The starting design is a 118-residue nanobody that sits against its target, a YlxR family protein from Chloroflexota, using its framework as well as its CDR loops.

Target sequence: MAPKRRRGKHIPQRTCIGCRTVSSKWEMIRVVRTPDGVRVDPTRRLPGRGAYVHANRACWEAAFKRRAFAHALRTTLTQEDIQHLRAFMETLPHEPVNDATQTPTEQGG

Starting nanobody: EVQLVESGGGLVQPGGSLTLSCAASGFTFSILDMAWYRQAPGKKRELVAGILSDGTTDYMDSVKGRFTISRDNAKNSVYLQMNSLRAEDTAVYYCAALSTTIRPRLYWGQGTLVTVSS

Folding the sequences together gives this model.
């Protein structure tokens, strides 16, 4: 019984493919295999098998280093898939801390 | 360039209500997927509710029935109506926009603090 979830609510949990720790899937970004390639699905609208990564750059970098996307999605990543995933990672916050001064405007152009 | 400005945060008693607003500019709002995220101190940022450009909504389980996300494309705005607030809802709430082009980008507002305390 972890202190952060001592009672009351059932929250689906997933393993982050980057850091390999288990937490609420609401802390993560879904990535899904589609017939047209691998897609980032942060609003969870796409059907299919998904993989989950925490919404921060460290977990995404770890997922790339370990080739975790291809393994978790049971597919081969094209160069285009990798480019799309890396471009999305650059829009994620650097640290999962409460820091209102770290807005996503630093890469505006 | 997309800019997102949140408002409506504040201090509220358990069981109370708040409405968060987020005004978007710098993009065609009607094609954006919008969301509210929240982050409590020492915790990872989590998706609370999302609303797609077609109006489809989704919620995390713990807020279903209590929170309602909506959008007004004429005002380039997204809203989060929060009812039956609990101490566990205390967090900084962030408006987020997803560009749905070939290169999706996630844009963030600066956040608005919601504190639920008696």
């Amino acid at each position: 019984m972890a202190p952060k979830r001592r009672r009351g609510k059932h929250i689906p949990q997933r393993t982050c493919i980057g850091c390999r720790t288990v937490s609420s899937k609401w802390e993560m970004i879904r990535v899904v295999r589609t017939p047209d390639g691998v897609r980032v699905d942060p609003t969870r609208r796409l059907p299919g098998r998904g993989a989950y990564v925490h919404a921060n750059r460290a977990c995404w970098e770890a997922a790339f280093k370990r080739r975790a996307f291809a393994h978790a999605l049971r597919t081969t990543l094209t160069q285009e898939d990798i480019q799309h995933l890396r471009a999305f990672m650059e829009t994620l916050p650097h640290e999962p801390v409460n820091d209102a001064t770290q807005t996503p405007t630093e890469q505006g152009g | 360039e997309v800019q997102l400005v949140e408002s409506g945060g504040g201090l509220v008693q358990p069981g109370g209500s708040l409405t968060l607003s987020c005004a978007a500019s710098g993009f065609t709002f009607s094609i954006l997927d919008m969301a509210w995220y929240r982050q409590a101190p020492g915790k990872k940022r989590e998706l609370v509710a999302g609303i797609l450009s077609d109006g489809t909504t989704d919620y995390m389980d713990s807020v279903k029935g209590r929170f309602t996300i909506s959008r007004d494309n004429a005002k380039n705005s997204v809203y989060l109506q929060m009812n039956s607030l609990r101490a566990e809802d205390t967090a900084v709430y962030y408006c987020a926009a997803l560009s749905t082009t070939i290169r999706p980008r996630l844009y963030w507002g600066q956040g608005t603090l919601v504190t639920v305390s008696s």

Residues are numbered sequentially along each chain, not by an antibody scheme. The binder's Leu47 and Met60 rest against target Trp26, while its Asp33 forms a salt bridge with target Arg45. In CDR3, Leu98, Arg105 and Leu106 meet target Pro42, Thr91 and Phe88, respectively.

Every structure and mutation effect here is inferred from computer predictions, not measured. Each round mutates the parent, the best binder so far.

## Round 1

Does changing proline 104 to alanine gain or lose affinity?

Prediction: Neither, so the parent stays. In CDR3, Pro104 only grazes target Phe88. Alanine settles against target Val40 as the binder shifts, apparently an even trade.

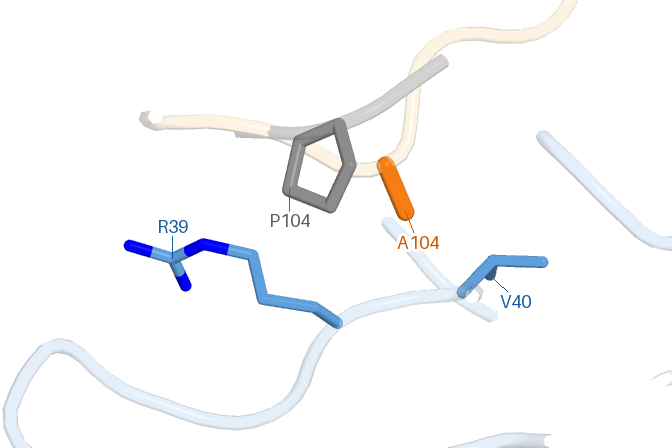
Proline 104 to alanine near target Arg39 and Val40, with the old binder overlaid on the new pose (old side chain gray, new orange, target residues blue). In every panel, a dashed line is a polar contact in that particular model; the text counts only contacts that most of the models share.

## Round 2

What is the likely effect of isoleucine 102 to arginine with arginine 103 to proline?

Prediction: A large gain in binding, and both CDR3 mutations carry forward. Previously, Ile102 brushes target His84 and Arg103 has no stable partner. Now Arg102 lies against His84 and hydrogen-bonds to the backbone of target Asp36, despite the like charge of target Arg39 nearby. Pro103 meets target His84 and Ala87 and may stiffen the loop. Neither mutation can be credited alone.

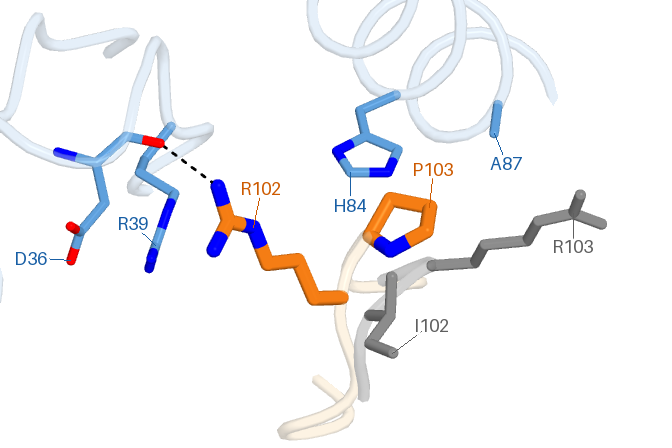
Isoleucine 102 to arginine and arginine 103 to proline, with target Asp36, Arg39, His84 and Ala87.

## Round 3

Does changing proline 104 to isoleucine tighten the binder's hold?

Prediction: Seemingly yes, and this becomes the parent. Where proline skims target Val40 and Phe88, isoleucine packs against Phe88. Its larger, branched hydrocarbon side chain plausibly suits that aromatic ring. Elsewhere, binder Asp58 gains contact with target Trp26.

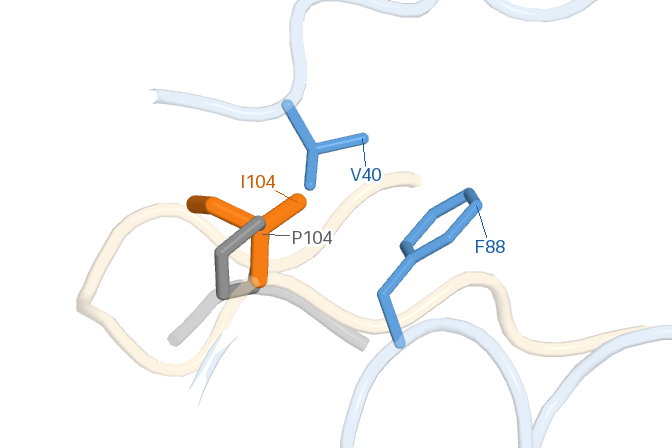
Proline 104 to isoleucine, with target Val40 and Phe88.

## Round 4

Is leucine 98 to phenylalanine neutral for binding?

Prediction: No, it is highly detrimental, and Leu98 stays. Both side chains touch target Pro42 and Thr43, but with phenylalanine the binder moves, losing packing from its Asp33, Arg102 and Pro103. The ring is probably too bulky for this CDR3 position.

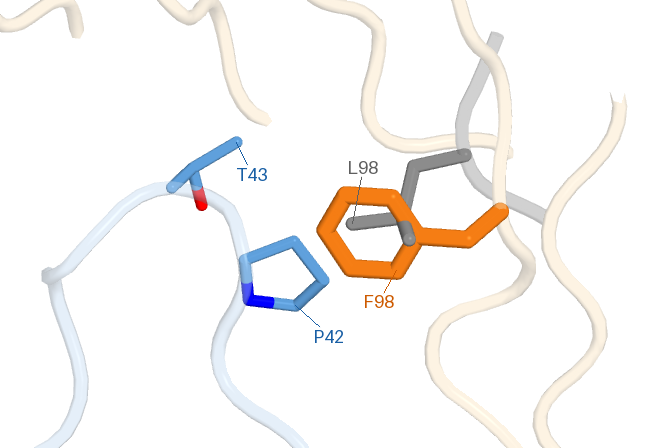
Leucine 98 to phenylalanine, with target Pro42 and Thr43.

## Round 5

Is aspartate 58 to proline affinity-enhancing, affinity-reducing or affinity-neutral?

Prediction: Strongly affinity-reducing, so it is dropped. This CDR2 position trades its contact with target Trp26 for a faint touch on target Thr43, and binder Trp108 leaves target Pro93. Proline lacks a backbone NH and may distort the local fold.

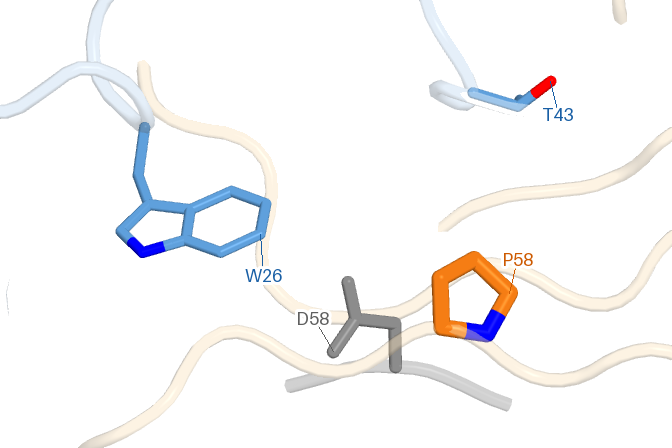
Aspartate 58 to proline, with target Trp26 and Thr43.

## Round 6

Does leucine 52 to phenylalanine with aspartate 58 to asparagine make a better, worse or equivalent binder?

Prediction: A far worse binder, and the parent stands. In CDR2, Phe52 adds target Arg44 to leucine's partners, target Thr43 and Arg45. Asn58 gives up target Trp26 for a hydrogen bond to Thr43's backbone. Binder Asp33 meanwhile loses its hold on Thr43, so the new contacts may displace more useful ones.

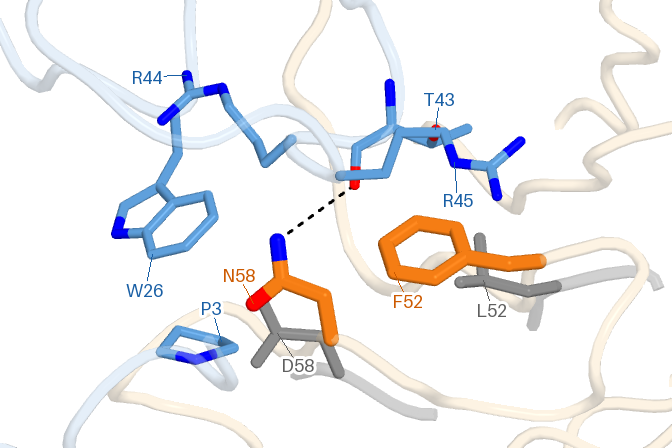
Leucine 52 to phenylalanine and aspartate 58 to asparagine, with target Trp26, Thr43, Arg44 and Arg45.

## Round 7

Is affinity gained or lost by pairing leucine 52 to phenylalanine with tyrosine 59 to leucine?

Prediction: It is lost, and neither mutation is kept. Both CDR2 positions retain their partners. Binder Asp54 gains a salt bridge with target Arg45, but this may not repay the loss of binder Asp33's hydrogen bond to target Thr43 and binder Trp108's contact with target Pro93.

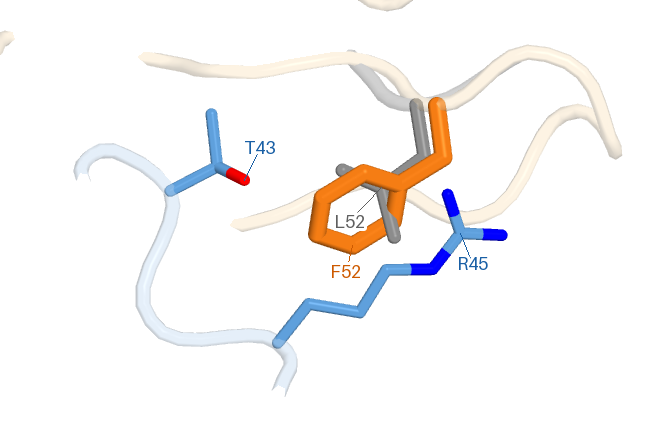
Leucine 52 to phenylalanine, with target Thr43 and Arg45.

## Round 8

What would you expect from aspartate 58 to threonine with isoleucine 104 to proline?

Prediction: Likely a large loss in binding, so the parent remains. Thr58 leaves target Trp26 and scarcely reaches target Thr43, while Pro104 trades target Phe88 for His84. Giving up both aromatic contacts may explain the drop, along with binder Asp33 detaching from Thr43.

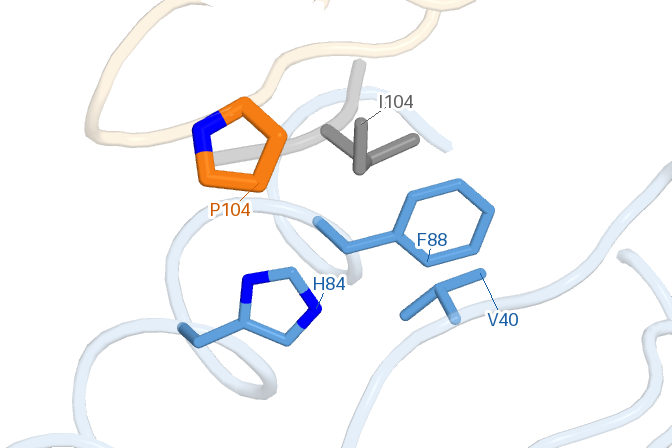
Isoleucine 104 to proline, with target Val40, His84 and Phe88.

## Round 9

Does the binder grip more tightly with arginine 105 to lysine and leucine 106 to lysine?

Prediction: Seemingly not; its grip loosens greatly, and both are discarded. In the parent's CDR3, Arg105 hydrogen-bonds to the backbone of target Ala87 and touches target Thr91, while Leu106 rests on target Phe88. The variant cannot be placed reliably, so its contacts are unknown, though a charge beside Phe88 is plausibly costly.

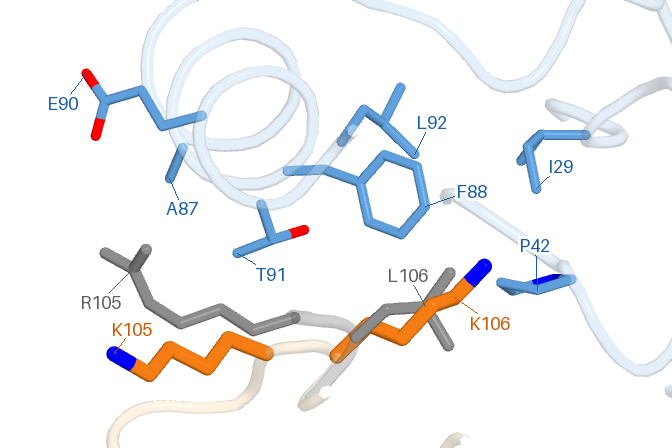
Arginine 105 and leucine 106 to lysine, overlaid on the parent's pose near target Ala87, Phe88 and Thr91.

## Round 10

Is serine 53 to valine with isoleucine 104 to phenylalanine a neutral change?

Prediction: No, it is very harmful to binding and is not kept. In CDR2, valine lacks the hydroxyl to keep serine's hydrogen bond with target Arg45. Phe104 lies against target Arg39 instead of Phe88, the binder shifts, and its Arg102 and Pro103 leave target His84. Either mutation could be responsible.

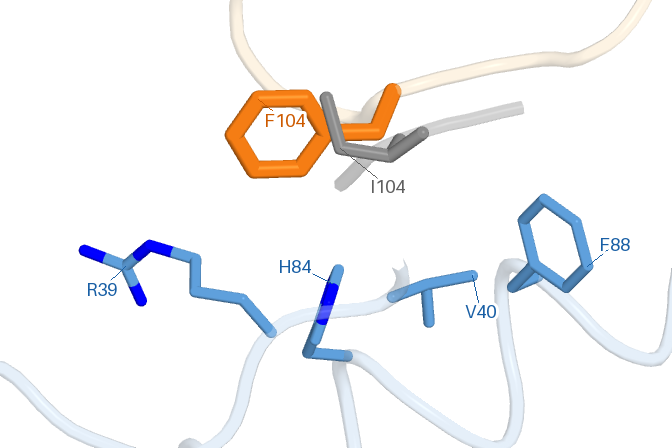
Isoleucine 104 to phenylalanine, with target Arg39, Val40, His84 and Phe88.

## Round 11

How would you categorise aspartate 33 to arginine with serine 53 to glutamine?

Prediction: Sharply affinity-reducing, leaving the parent in place. In CDR1, Arg33 keeps aspartate's contacts with target Thr43 but loses the salt bridge to target Arg45. Gln53 also drops serine's hydrogen bond to that arginine. Removing both of its polar partners probably accounts for the loss.

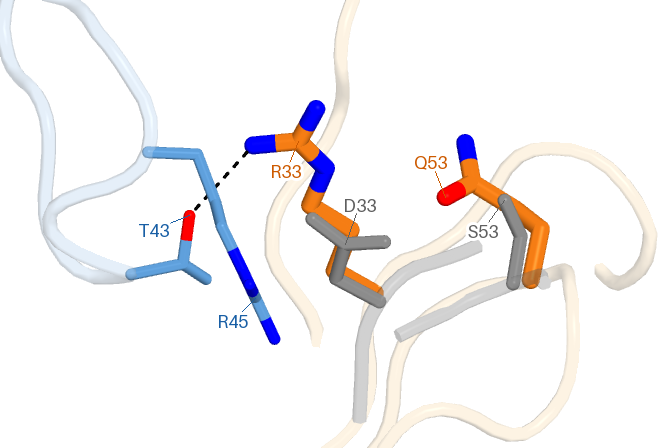
Aspartate 33 to arginine and serine 53 to glutamine, with target Thr43 and Arg45.

## Round 12

Is the binder better, worse or equivalent with leucine 106 to glutamate?

Prediction: Much worse, so Leu106 stays. Leucine's packing with target Phe88 and backbone hydrogen bond to target Thr91 disappear. In a shifted pose, glutamate meets target Val40 and Pro42 and hydrogen-bonds to target His84. The carboxylate seems poorly suited to leucine's nonpolar site.

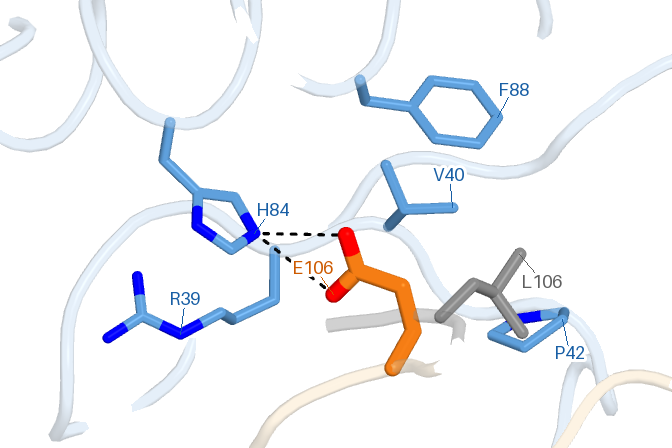
Leucine 106 to glutamate near target Val40, Pro42, His84 and Phe88, with the old binder overlaid on the new pose.

## Round 13

Does tyrosine 59 to serine raise or lower affinity?

Prediction: It lowers affinity greatly, and Tyr59 is retained. Either side chain only grazes target Trp26, so the contacts do not explain this result. Tyrosine may support the binder's own structure around CDR2.

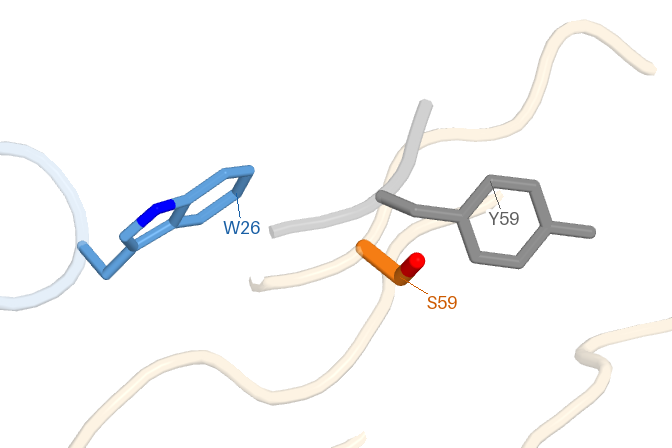
Tyrosine 59 to serine, with target Trp26.

## Round 14

What is leucine 106 to histidine likely to do?

Prediction: Cause a large loss in binding, so it is set aside. No dependable bound arrangement emerges. Histidine's polar ring is presumably a poor substitute for leucine against target Phe88, in keeping with the lysine and glutamate variants.

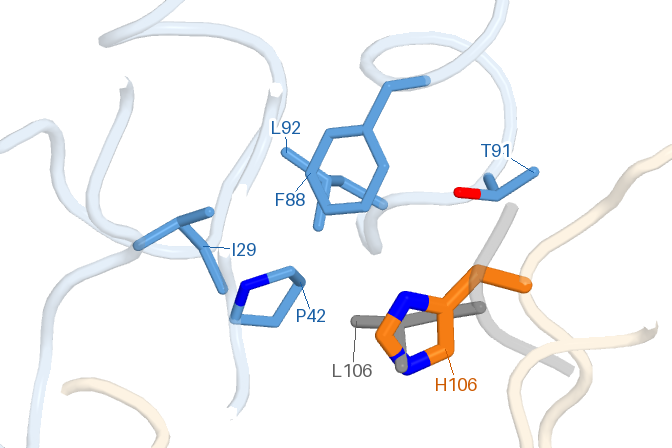
Leucine 106 to histidine, overlaid on the parent's pose near target Pro42, Phe88 and Thr91.

## Round 15

Do leucine 52 to aspartate and leucine 98 to histidine give a firmer hold?

Prediction: Seemingly not; the hold is far weaker, and both leucines stay. In the parent, they cover target Pro42, Thr43 and Arg45 between them. The variant's placement is too uncertain to read, but polar replacements may spoil that packing.

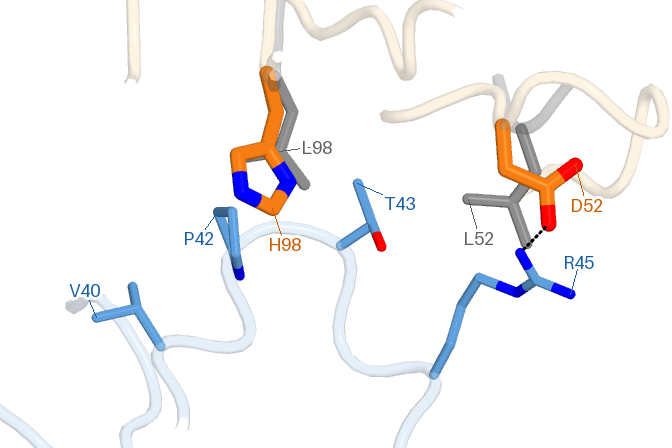
Leucine 52 to aspartate and leucine 98 to histidine, with target Val40, Pro42, Thr43 and Arg45.

## Round 16

Is binding indifferent to serine 30 to glycine with isoleucine 104 to proline?

Prediction: No, the pair is detrimental and is dropped. Position 30, in CDR1, has no lasting target contact either way. Pro104 merely brushes target Val40 and Phe88. Losing isoleucine's packing against Phe88 is the likelier cause, since it reverses round 3.

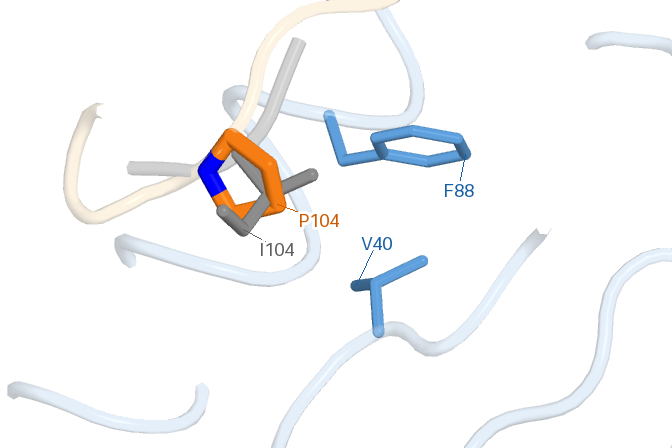
Isoleucine 104 to proline, with target Val40 and Phe88.

## Round 17

Does aspartate 33 to serine with isoleucine 104 to proline enhance, reduce or preserve affinity?

Prediction: It reduces affinity heavily, and the parent stands. Ser33 loses aspartate's contacts with target Thr43 and Arg45, and Pro104 meets target His84 instead of Phe88. The drop is larger than in round 16, suggesting that Asp33 matters in its own right.

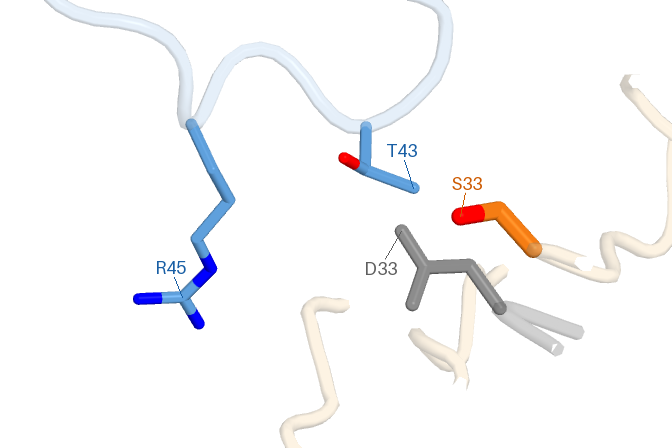
Aspartate 33 to serine, with target Thr43 and Arg45.

## What this target wants

The best design comes from round 3 and is predicted to bind far better than the start. It carries isoleucine 102 to arginine, arginine 103 to proline and proline 104 to isoleucine.

Final sequence: EVQLVESGGGLVQPGGSLTLSCAASGFTFSILDMAWYRQAPGKKRELVAGILSDGTTDYMDSVKGRFTISRDNAKNSVYLQMNSLRAEDTAVYYCAALSTTRPIRLYWGQGTLVTVSS

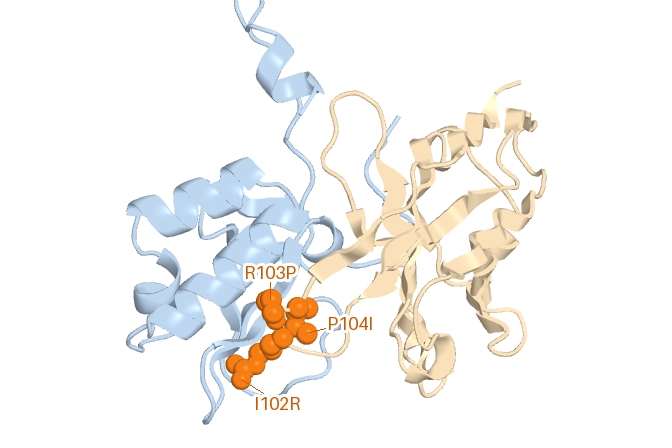
The final complex, with the target pale blue, the binder pale orange and the side chains that differ from the start as orange spheres.

The predictions favor a CDR3 that follows the target's helix from His84 to Thr91. Binder Arg102 and Pro103 together cover His84, Arg105 bonds to the helix backbone, and the branched hydrophobic Ile104 and Leu106 meet target Phe88.

At the target's loop from Pro42 to Arg45, they favor leucines at binder positions 52 and 98, with acidic Asp33 and small, polar Ser53 as partners for the arginine. Around target Trp26, the best design keeps binder Leu47, Asp58 and Met60, as well as Tyr59, which appears important despite little contact. Framework residues Lys44 and Trp108 also contribute contacts, though no round tests the framework.

The predictions argue against charged or polar side chains at binder position 106, phenylalanine at 98, proline at 58 or 104, and serine at 59. Phenylalanine at 52 and replacements at 33 and 53 also fare poorly, but appear only in pairs, so their individual costs are less certain.